Substitutions in a nanobody against a Dabb family protein

The target was a Dabb family protein from an Acidimicrobiia bacterium: MIRHCVLFKWNDEVDDAKRAAFLEGLAELLETHEAVRSYAHGADAAINAGNHDYAVTVDFDDEAGFVSYRDDAGHQAFIASRVRPILAERAAVQFEY

The starting nanobody, numbered sequentially rather than by an antibody scheme, was: QVQLVESGGGSVQAGGSLRLSCAASGKTSSLQAMGWFRQAPGKEREGVAALSTRFGRTYYADSVKGRFTVSLDNAKNTVYLQMNSLKPEDTALYYCAAATYFSRDWDAPELYGYWGQGTQVTVSA

Modelled complex:
């Protein structure tokens, strides 16, 4: 299986409405894309200073499933409209397990 | 870290209705999935219904579709199971379950880390 992990740090343009729009777009993507097997996501718990603001994990059966999700037009539109305008930093890893 | 308490079980005649409640307390913000399982004597525990706590999408076993409805009240951290048109085959101990991630295999009990003690539902012919 493949686990895709992404961390976001928000920029100064973020507000409650844009967070809600991000979550709405994320819901549509994770609940409707057939390659998505499982997911978890959430805001940083504020235990340590200097962390990123939000994390998403998504599981796929294999690399082809992840590539299908990565290259999906709906996913790319979600990134362009709901993530990129509020994004300062992004980090990602995919690992096999 | 999360406690689940079921209520609303009882005895009813076939064709009747019951509403189960599951109140969650503790670190409930960590939950991504909640659901209902049931176990009849001598049978394996089976998934009845579940929902994504973040997105609200619902899932049902084929045997209960159209009769049962799962719902969530976020303000009360409470999931409900409305059971209509009850049949003797629905007689079981009903468990609330919760997980810190959502899976498409929503009916697999091994994917849930938190469990209630169960509430008995008995349906007479």
């Amino acid at each position: 299986m493949i686990r895709h992990c992404v961390l976001f740090k928000w920029n100064d343009e973020v507000d409650d409405a844009k967070r809600a729009a991000f979550l709405e777009g994320l819901a549509e993507l994770l609940e409707t894309h057939e390659a998505v097997r499982s997911y978890a996501h959430g805001a940083d718990a504020a235990i340590n200073a200097g962390n990123h603001d939000y994390a998403v994990t998504v599981d796929f059966d294999d690399e082809a499933g992840f590539v299908s999700y990565r290259d999906d037009a709906g996913h790319q539109a979600f990134i362009a409209s709901r993530v990129r305008p509020i994004l300062a930093e992004r980090a990602a890893v995919q690992f096999e397990y | 870290q999360v406690q689940l308490v079921e209520s609303g079980g009882g005895s009813v005649q076939a064709g009747g209705s019951l509403r189960l409640s599951c109140a969650a307390s503790g670190k409930t913000s960590s939950l991504q999935a909640m659901g209902w399982f049931r176990q009849a004597p001598g049978k394996e525990r089976e998934g009845v219904a579940a929902l994504s706590t973040r997105f609200g999408r619902t899932y049902y076993a084929d045997s209960v579709k159209g009769r049962f409805t799962v719902s969530l009240d976020n303000a009360k951290n409470t999931v409900y199971l409305q059971m209509n048109s009850l049949k003797p085959e629905d007689t079981a101990l009903y468990y609330c379950a919760a997980a810190t991630y959502f899976s498409r295999d929503w009916d697999a009990p091994e994917l849930y880390g938190y469990w209630g003690q169960g509430t008995q539902v008995t349906v007479s012919a």

Nothing was measured, and all structures and effects on binding were computed predictions.

Trial 1 made F102P in the binder's CDR3, where F102 lay against target Y39 and shared a backbone hydrogen bond with it. The variant's predicted affinity for the target decreased sharply. It could not be placed on the target with confidence. Proline lacks an amide hydrogen and restricts the backbone, so it probably disrupted pairing with the target strand while also removing the aromatic ring.

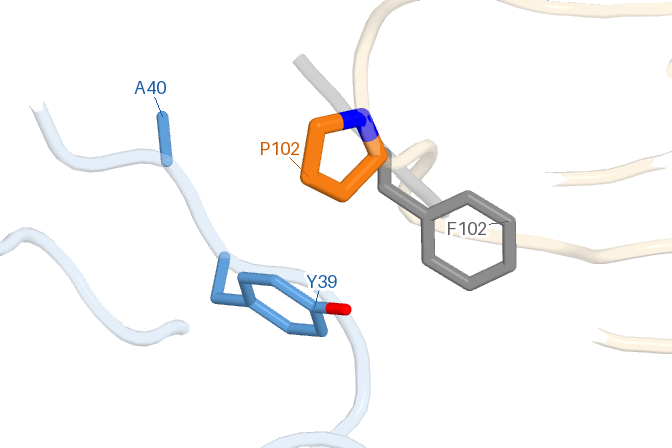
F102P beside target Y39 and A40, with the old side chain in gray, the new one in orange and target residues in blue. Here and below, any dashes link polar atoms that lie close in one sampled model; the text counts only contacts that most of the models share.

Trial 2 made Q32F in CDR1, where Q32 touched target A40 and hydrogen-bonded to the backbone of target H41. The prediction amounted to a large improvement, and the variant became the incumbent. F32 rested on target Y39, A40 and H41, suggesting that covering this strand was worth more than the hydrogen bond. Binder F55 also shifted from target Y39 and H41 to E28 and T32 on the target helix, and binder R57 stopped packing against target E31.

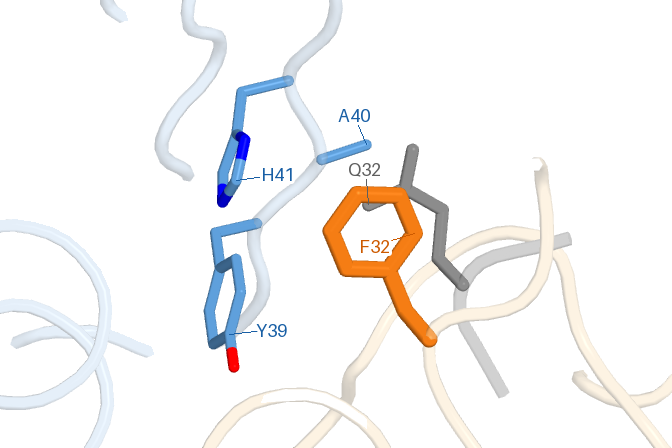
Q32F with target Y39, A40 and H41.

Trial 3, F32I, replaced the ring lying over target Y39, A40 and H41 with a branched aliphatic side chain. Predicted affinity went down steeply, and F32 stayed. Isoleucine reached the same residues, so the contacts alone did not explain the loss. A broad, flat ring may have fitted this surface more closely.

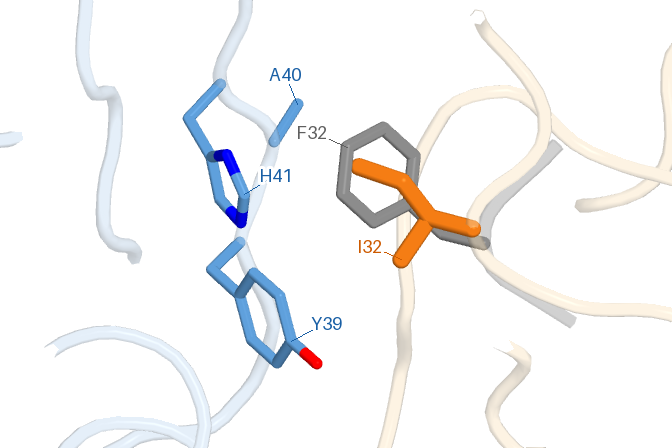
F32I with target Y39, A40 and H41.

Trial 4 made S52G in CDR2, where the incumbent's serine hydrogen-bonded to target E31. Modelled binding was up, and the substitution was carried forward. G52 only grazed E31, but the backbones of binder R54, F55 and G56 now hydrogen-bonded to that glutamate. Removing the side chain probably gave the loop the room or flexibility to cup the carboxylate.

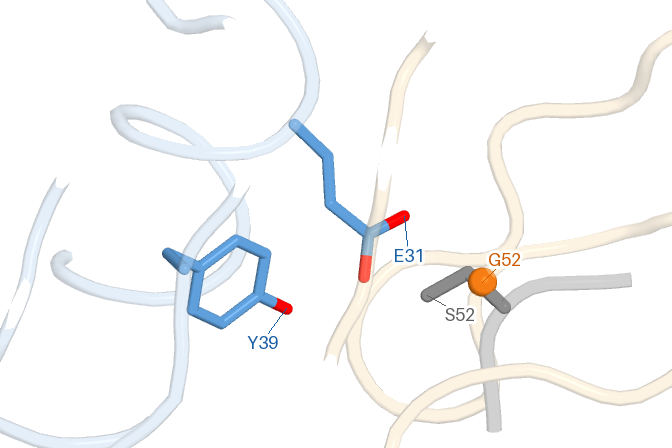
S52G with target E31 and Y39.

Trial 5 made T53E at the next binder position, which had only marginal contact with target E31. The variant's computed affinity decreased greatly, and T53 was retained. E53 hardly touched E31 either, but binder G56 and R57 lost backbone hydrogen bonds to it, and binder F55 left target T32. Repulsion between the glutamates may have displaced the loop.

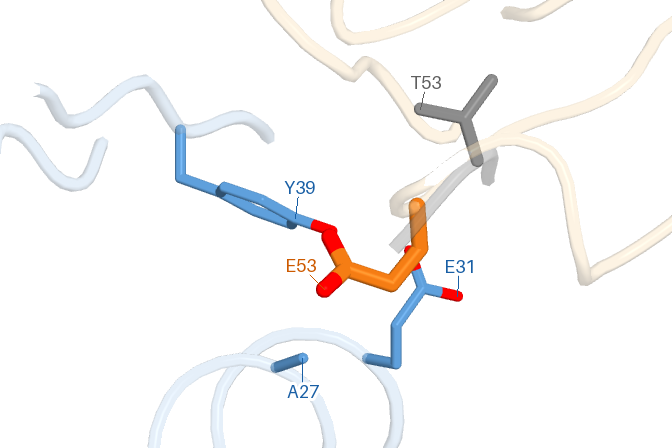
T53E with target A27, E31 and Y39.

Trial 6 made A108S at a CDR3 position with no consistent target contact. It was predicted to be a neutral change, and the incumbent stood. Serine made no lasting contact either, presumably because it sat too far away for its hydroxyl to matter.

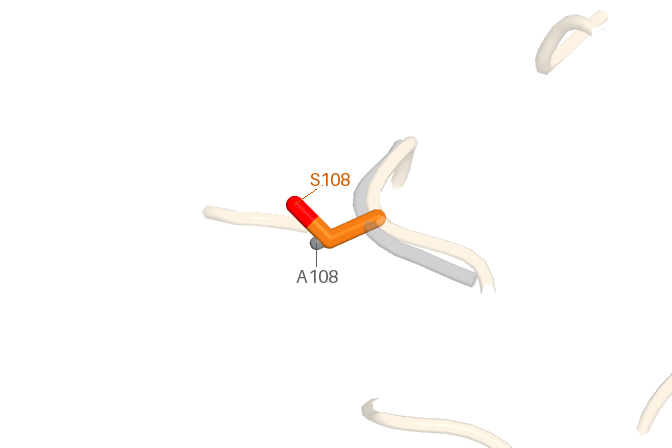
A108S, with no target residue near enough to draw.

Trial 7, G52Y, put a large ring at the binder position where glycine just brushed target E31. Predicted affinity went far down, and G52 was kept. No reliable bound arrangement emerged, so there were no contacts to interpret. Tyrosine plausibly crowded the space in which CDR2 received E31.

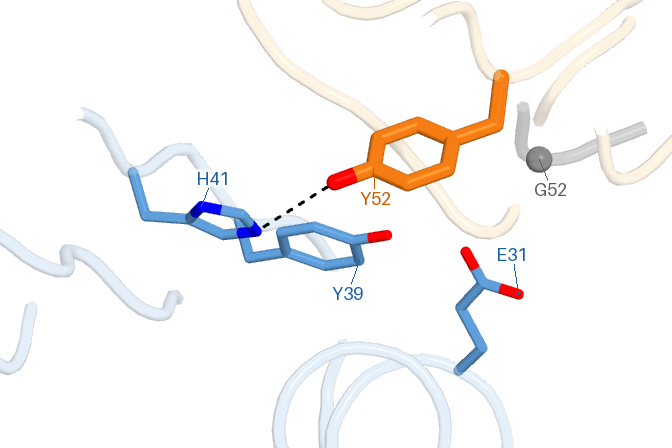
G52Y with target E31, Y39 and H41.

Trial 8 made F102L. In the incumbent, binder F102 contacted target E31 and Y39 and paired with the Y39 backbone. Modelled binding was down by a wide margin, and the substitution was dropped. Leucine preserved those contacts, although binder R54 lost its backbone hydrogen bond to E31. The larger ring may have filled the space between helix and strand better, steadying E31 against CDR2.

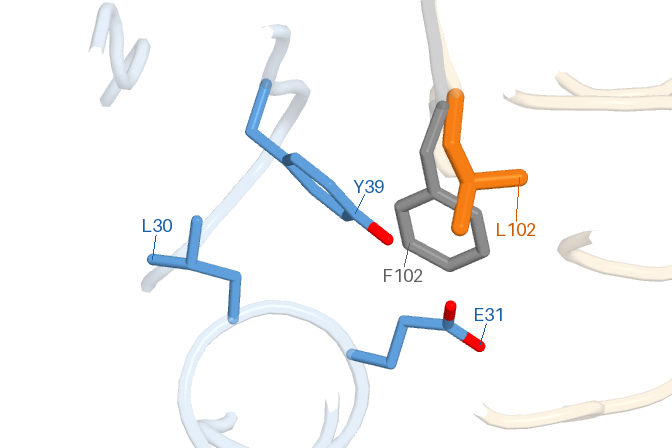
F102L with target L30, E31 and Y39.

Trial 9 made F55L in CDR2. F55 lay across target A27, E28, E31 and T32, with its backbone hydrogen-bonded to E31. The variant's expected affinity decreased sharply, leaving the incumbent in place. Leucine touched only E28 and E31, and backbone hydrogen bonds from binder positions 54 through 57 to E31 disappeared, while binder Y101 gained contact with target S38. The ring's spread across the helix had probably held the loop in position.

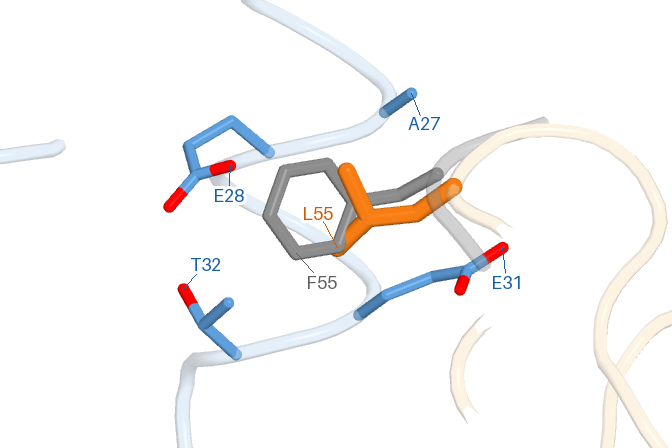
F55L with target A27, E28, E31 and T32.

Trial 10 made Y101R in CDR3, where tyrosine only skimmed target Y39 and A40. The computed result was an improvement, and this variant became the incumbent. R101 packed against both residues, hydrogen-bonded to target T57 and formed a salt bridge with target D59. The long, positively charged side chain apparently gained enough from these partners to offset its proximity to target R3, which was also positive.

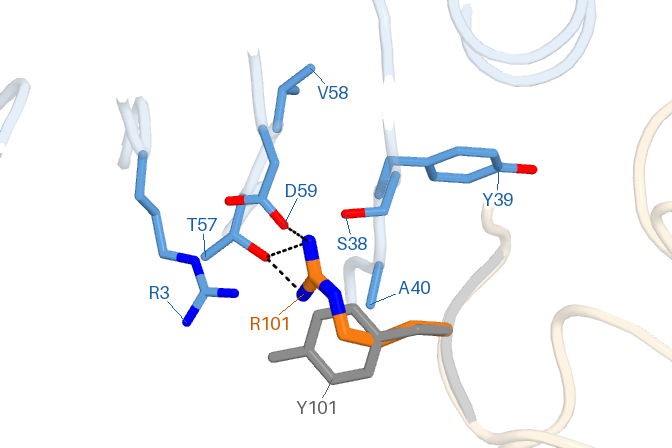
Y101R with target R3, Y39, A40, T57 and D59 among the surrounding residues.

Trial 11, R101G, removed the binder side chain that lay along target Y39 and A40 and reached T57 and D59. Predicted affinity went down heavily, and R101 remained. Glycine scarcely met Y39 and A40, and the hydrogen bond and salt bridge were gone. Those losses seemed to outweigh any relief of repulsion near target R3, or between binder R104 and target R37.

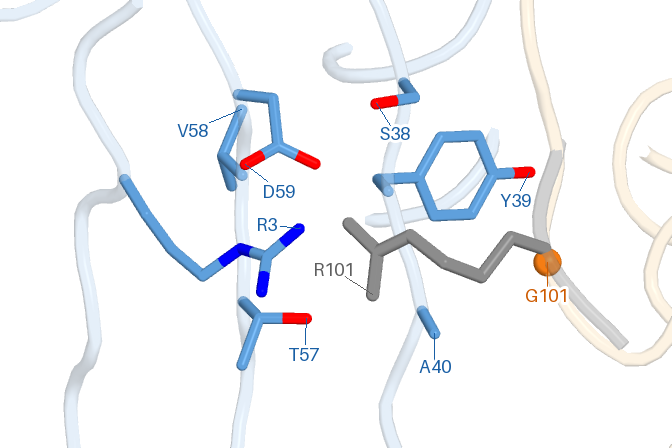
R101G with nearby target residues, including Y39, A40, T57 and D59.

Trial 12, F55M, put a flexible side chain in place of the binder ring spanning target A27, E28, E31 and T32. Modelled binding was down, so F55 stayed. Methionine lost T32, binder positions 55 through 57 lost backbone hydrogen bonds to E31, and R57 no longer packed against it. Binder R104 gained hydrogen bonds to the backbones of target H33 and V36. Unlike leucine, methionine still reached A27, which may have softened the loss, but it too appeared to support the loop less well than the ring.

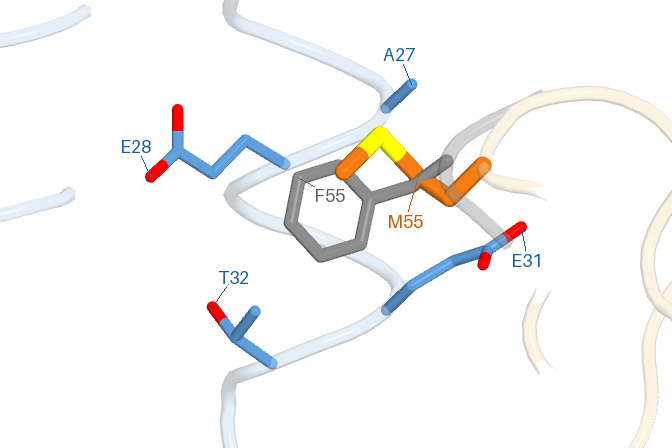
F55M with target A27, E28, E31 and T32.

Trial 13 made D105F in CDR3, where aspartate formed a salt bridge with target R37. The variant's predicted affinity decreased, and D105 was retained. Phenylalanine leaned against R37, but that contact probably could not replace charge pairing, especially with binder R104 adding positive charge nearby.

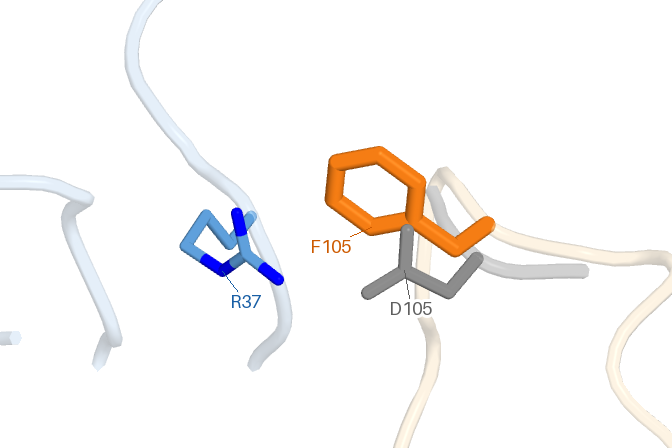
D105F with target R37.

Trial 14 tested G52Y on the incumbent that now carried R101, again replacing a glycine in faint contact with target E31. The prediction was a large setback, and glycine stayed. Y52 found no stable partner, binder F32 lost target A40 and H41, and binder F55 lost its backbone hydrogen bond to E31. Binder R54 instead touched target A27 and E31, forming a salt bridge with the latter. The added bulk seemed to force a less favorable orientation.

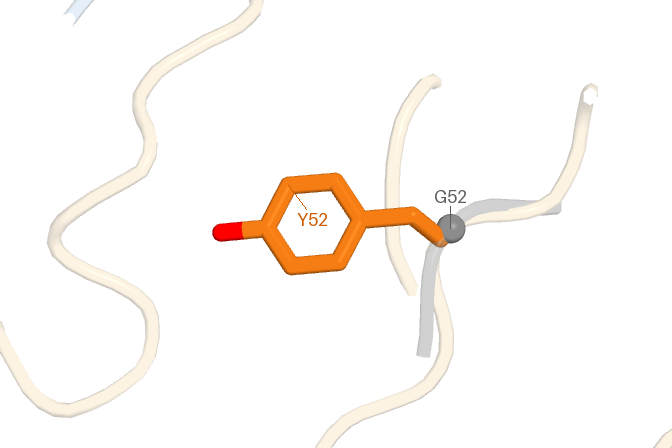
G52Y with the earlier binder overlaid on the new pose and no target residue near enough to draw.

Trial 15, R101E, reversed the charge of the binder residue that contacted target Y39, A40, T57 and D59. Predicted affinity went down, and arginine was kept. Glutamate lost those interactions and sat near the negative D59, which likely repelled it. Binder R104 gained hydrogen bonds to the backbones of target H33 and V36, and its charge no longer lay close to target R37. The contacts did not clearly explain why glutamate cost less than glycine.

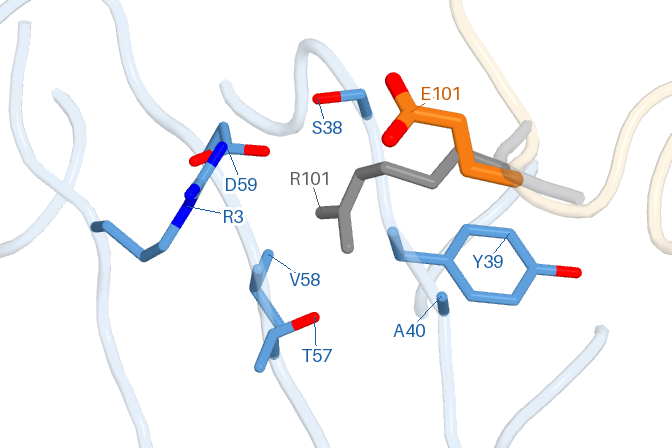
R101E with nearby target residues, including R3, T57 and D59.

Trial 16 made F102I, replacing the binder ring that touched target E31 and Y39. Modelled binding was far down, and the incumbent was unchanged. Isoleucine kept the packing and backbone hydrogen bond with Y39 but missed E31. Binder F55 and G56 lost their backbone hydrogen bonds to E31, and F55 lost target T32. As with leucine, this suggested that the CDR3 ring helped support the hold of CDR2 on the helix.

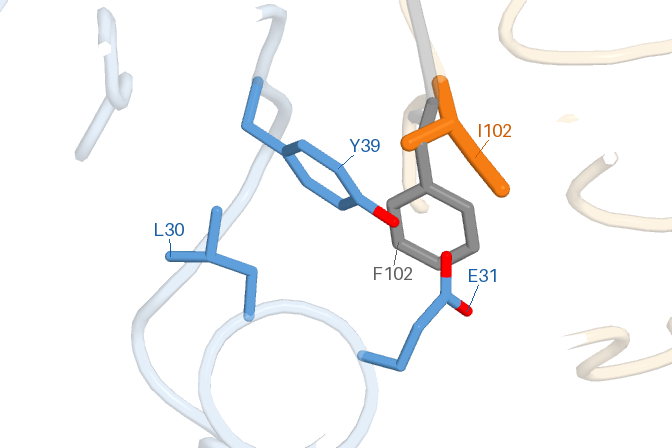
F102I with target L30, E31 and Y39.

The best design overall carried Q32F, S52G and Y101R and was predicted to bind far better than the starting nanobody: QVQLVESGGGSVQAGGSLRLSCAASGKTSSLFAMGWFRQAPGKEREGVAALGTRFGRTYYADSVKGRFTVSLDNAKNTVYLQMNSLKPEDTALYYCAAATRFSRDWDAPELYGYWGQGTQVTVSA

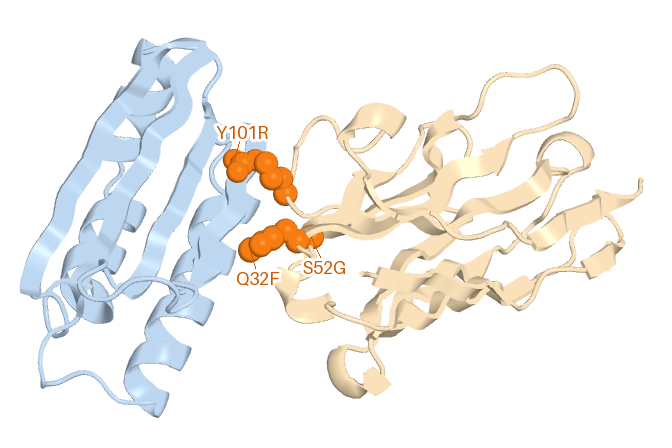
The final complex, with the target in pale blue, the binder in pale orange and the side chains that differ from the start as orange spheres.

The predictions favored a binder that held both the target helix around E31 and the target strand from R37 to H41. Phenylalanine was preferred at binder position 32 over the strand, at 55 on the helix and at 102 between them. Glycine at binder position 52 appeared to let the backbone of residues 54 through 57 gather around target E31. Complementary charges were favored in CDR3, with R101 facing target D59 and D105 facing target R37, while the backbones of binder F102 and R104 paired with the strand.

The predictions argued against aliphatic replacements for those rings, proline at binder position 102, bulk at 52, an acidic residue at 53, and giving up either salt bridge.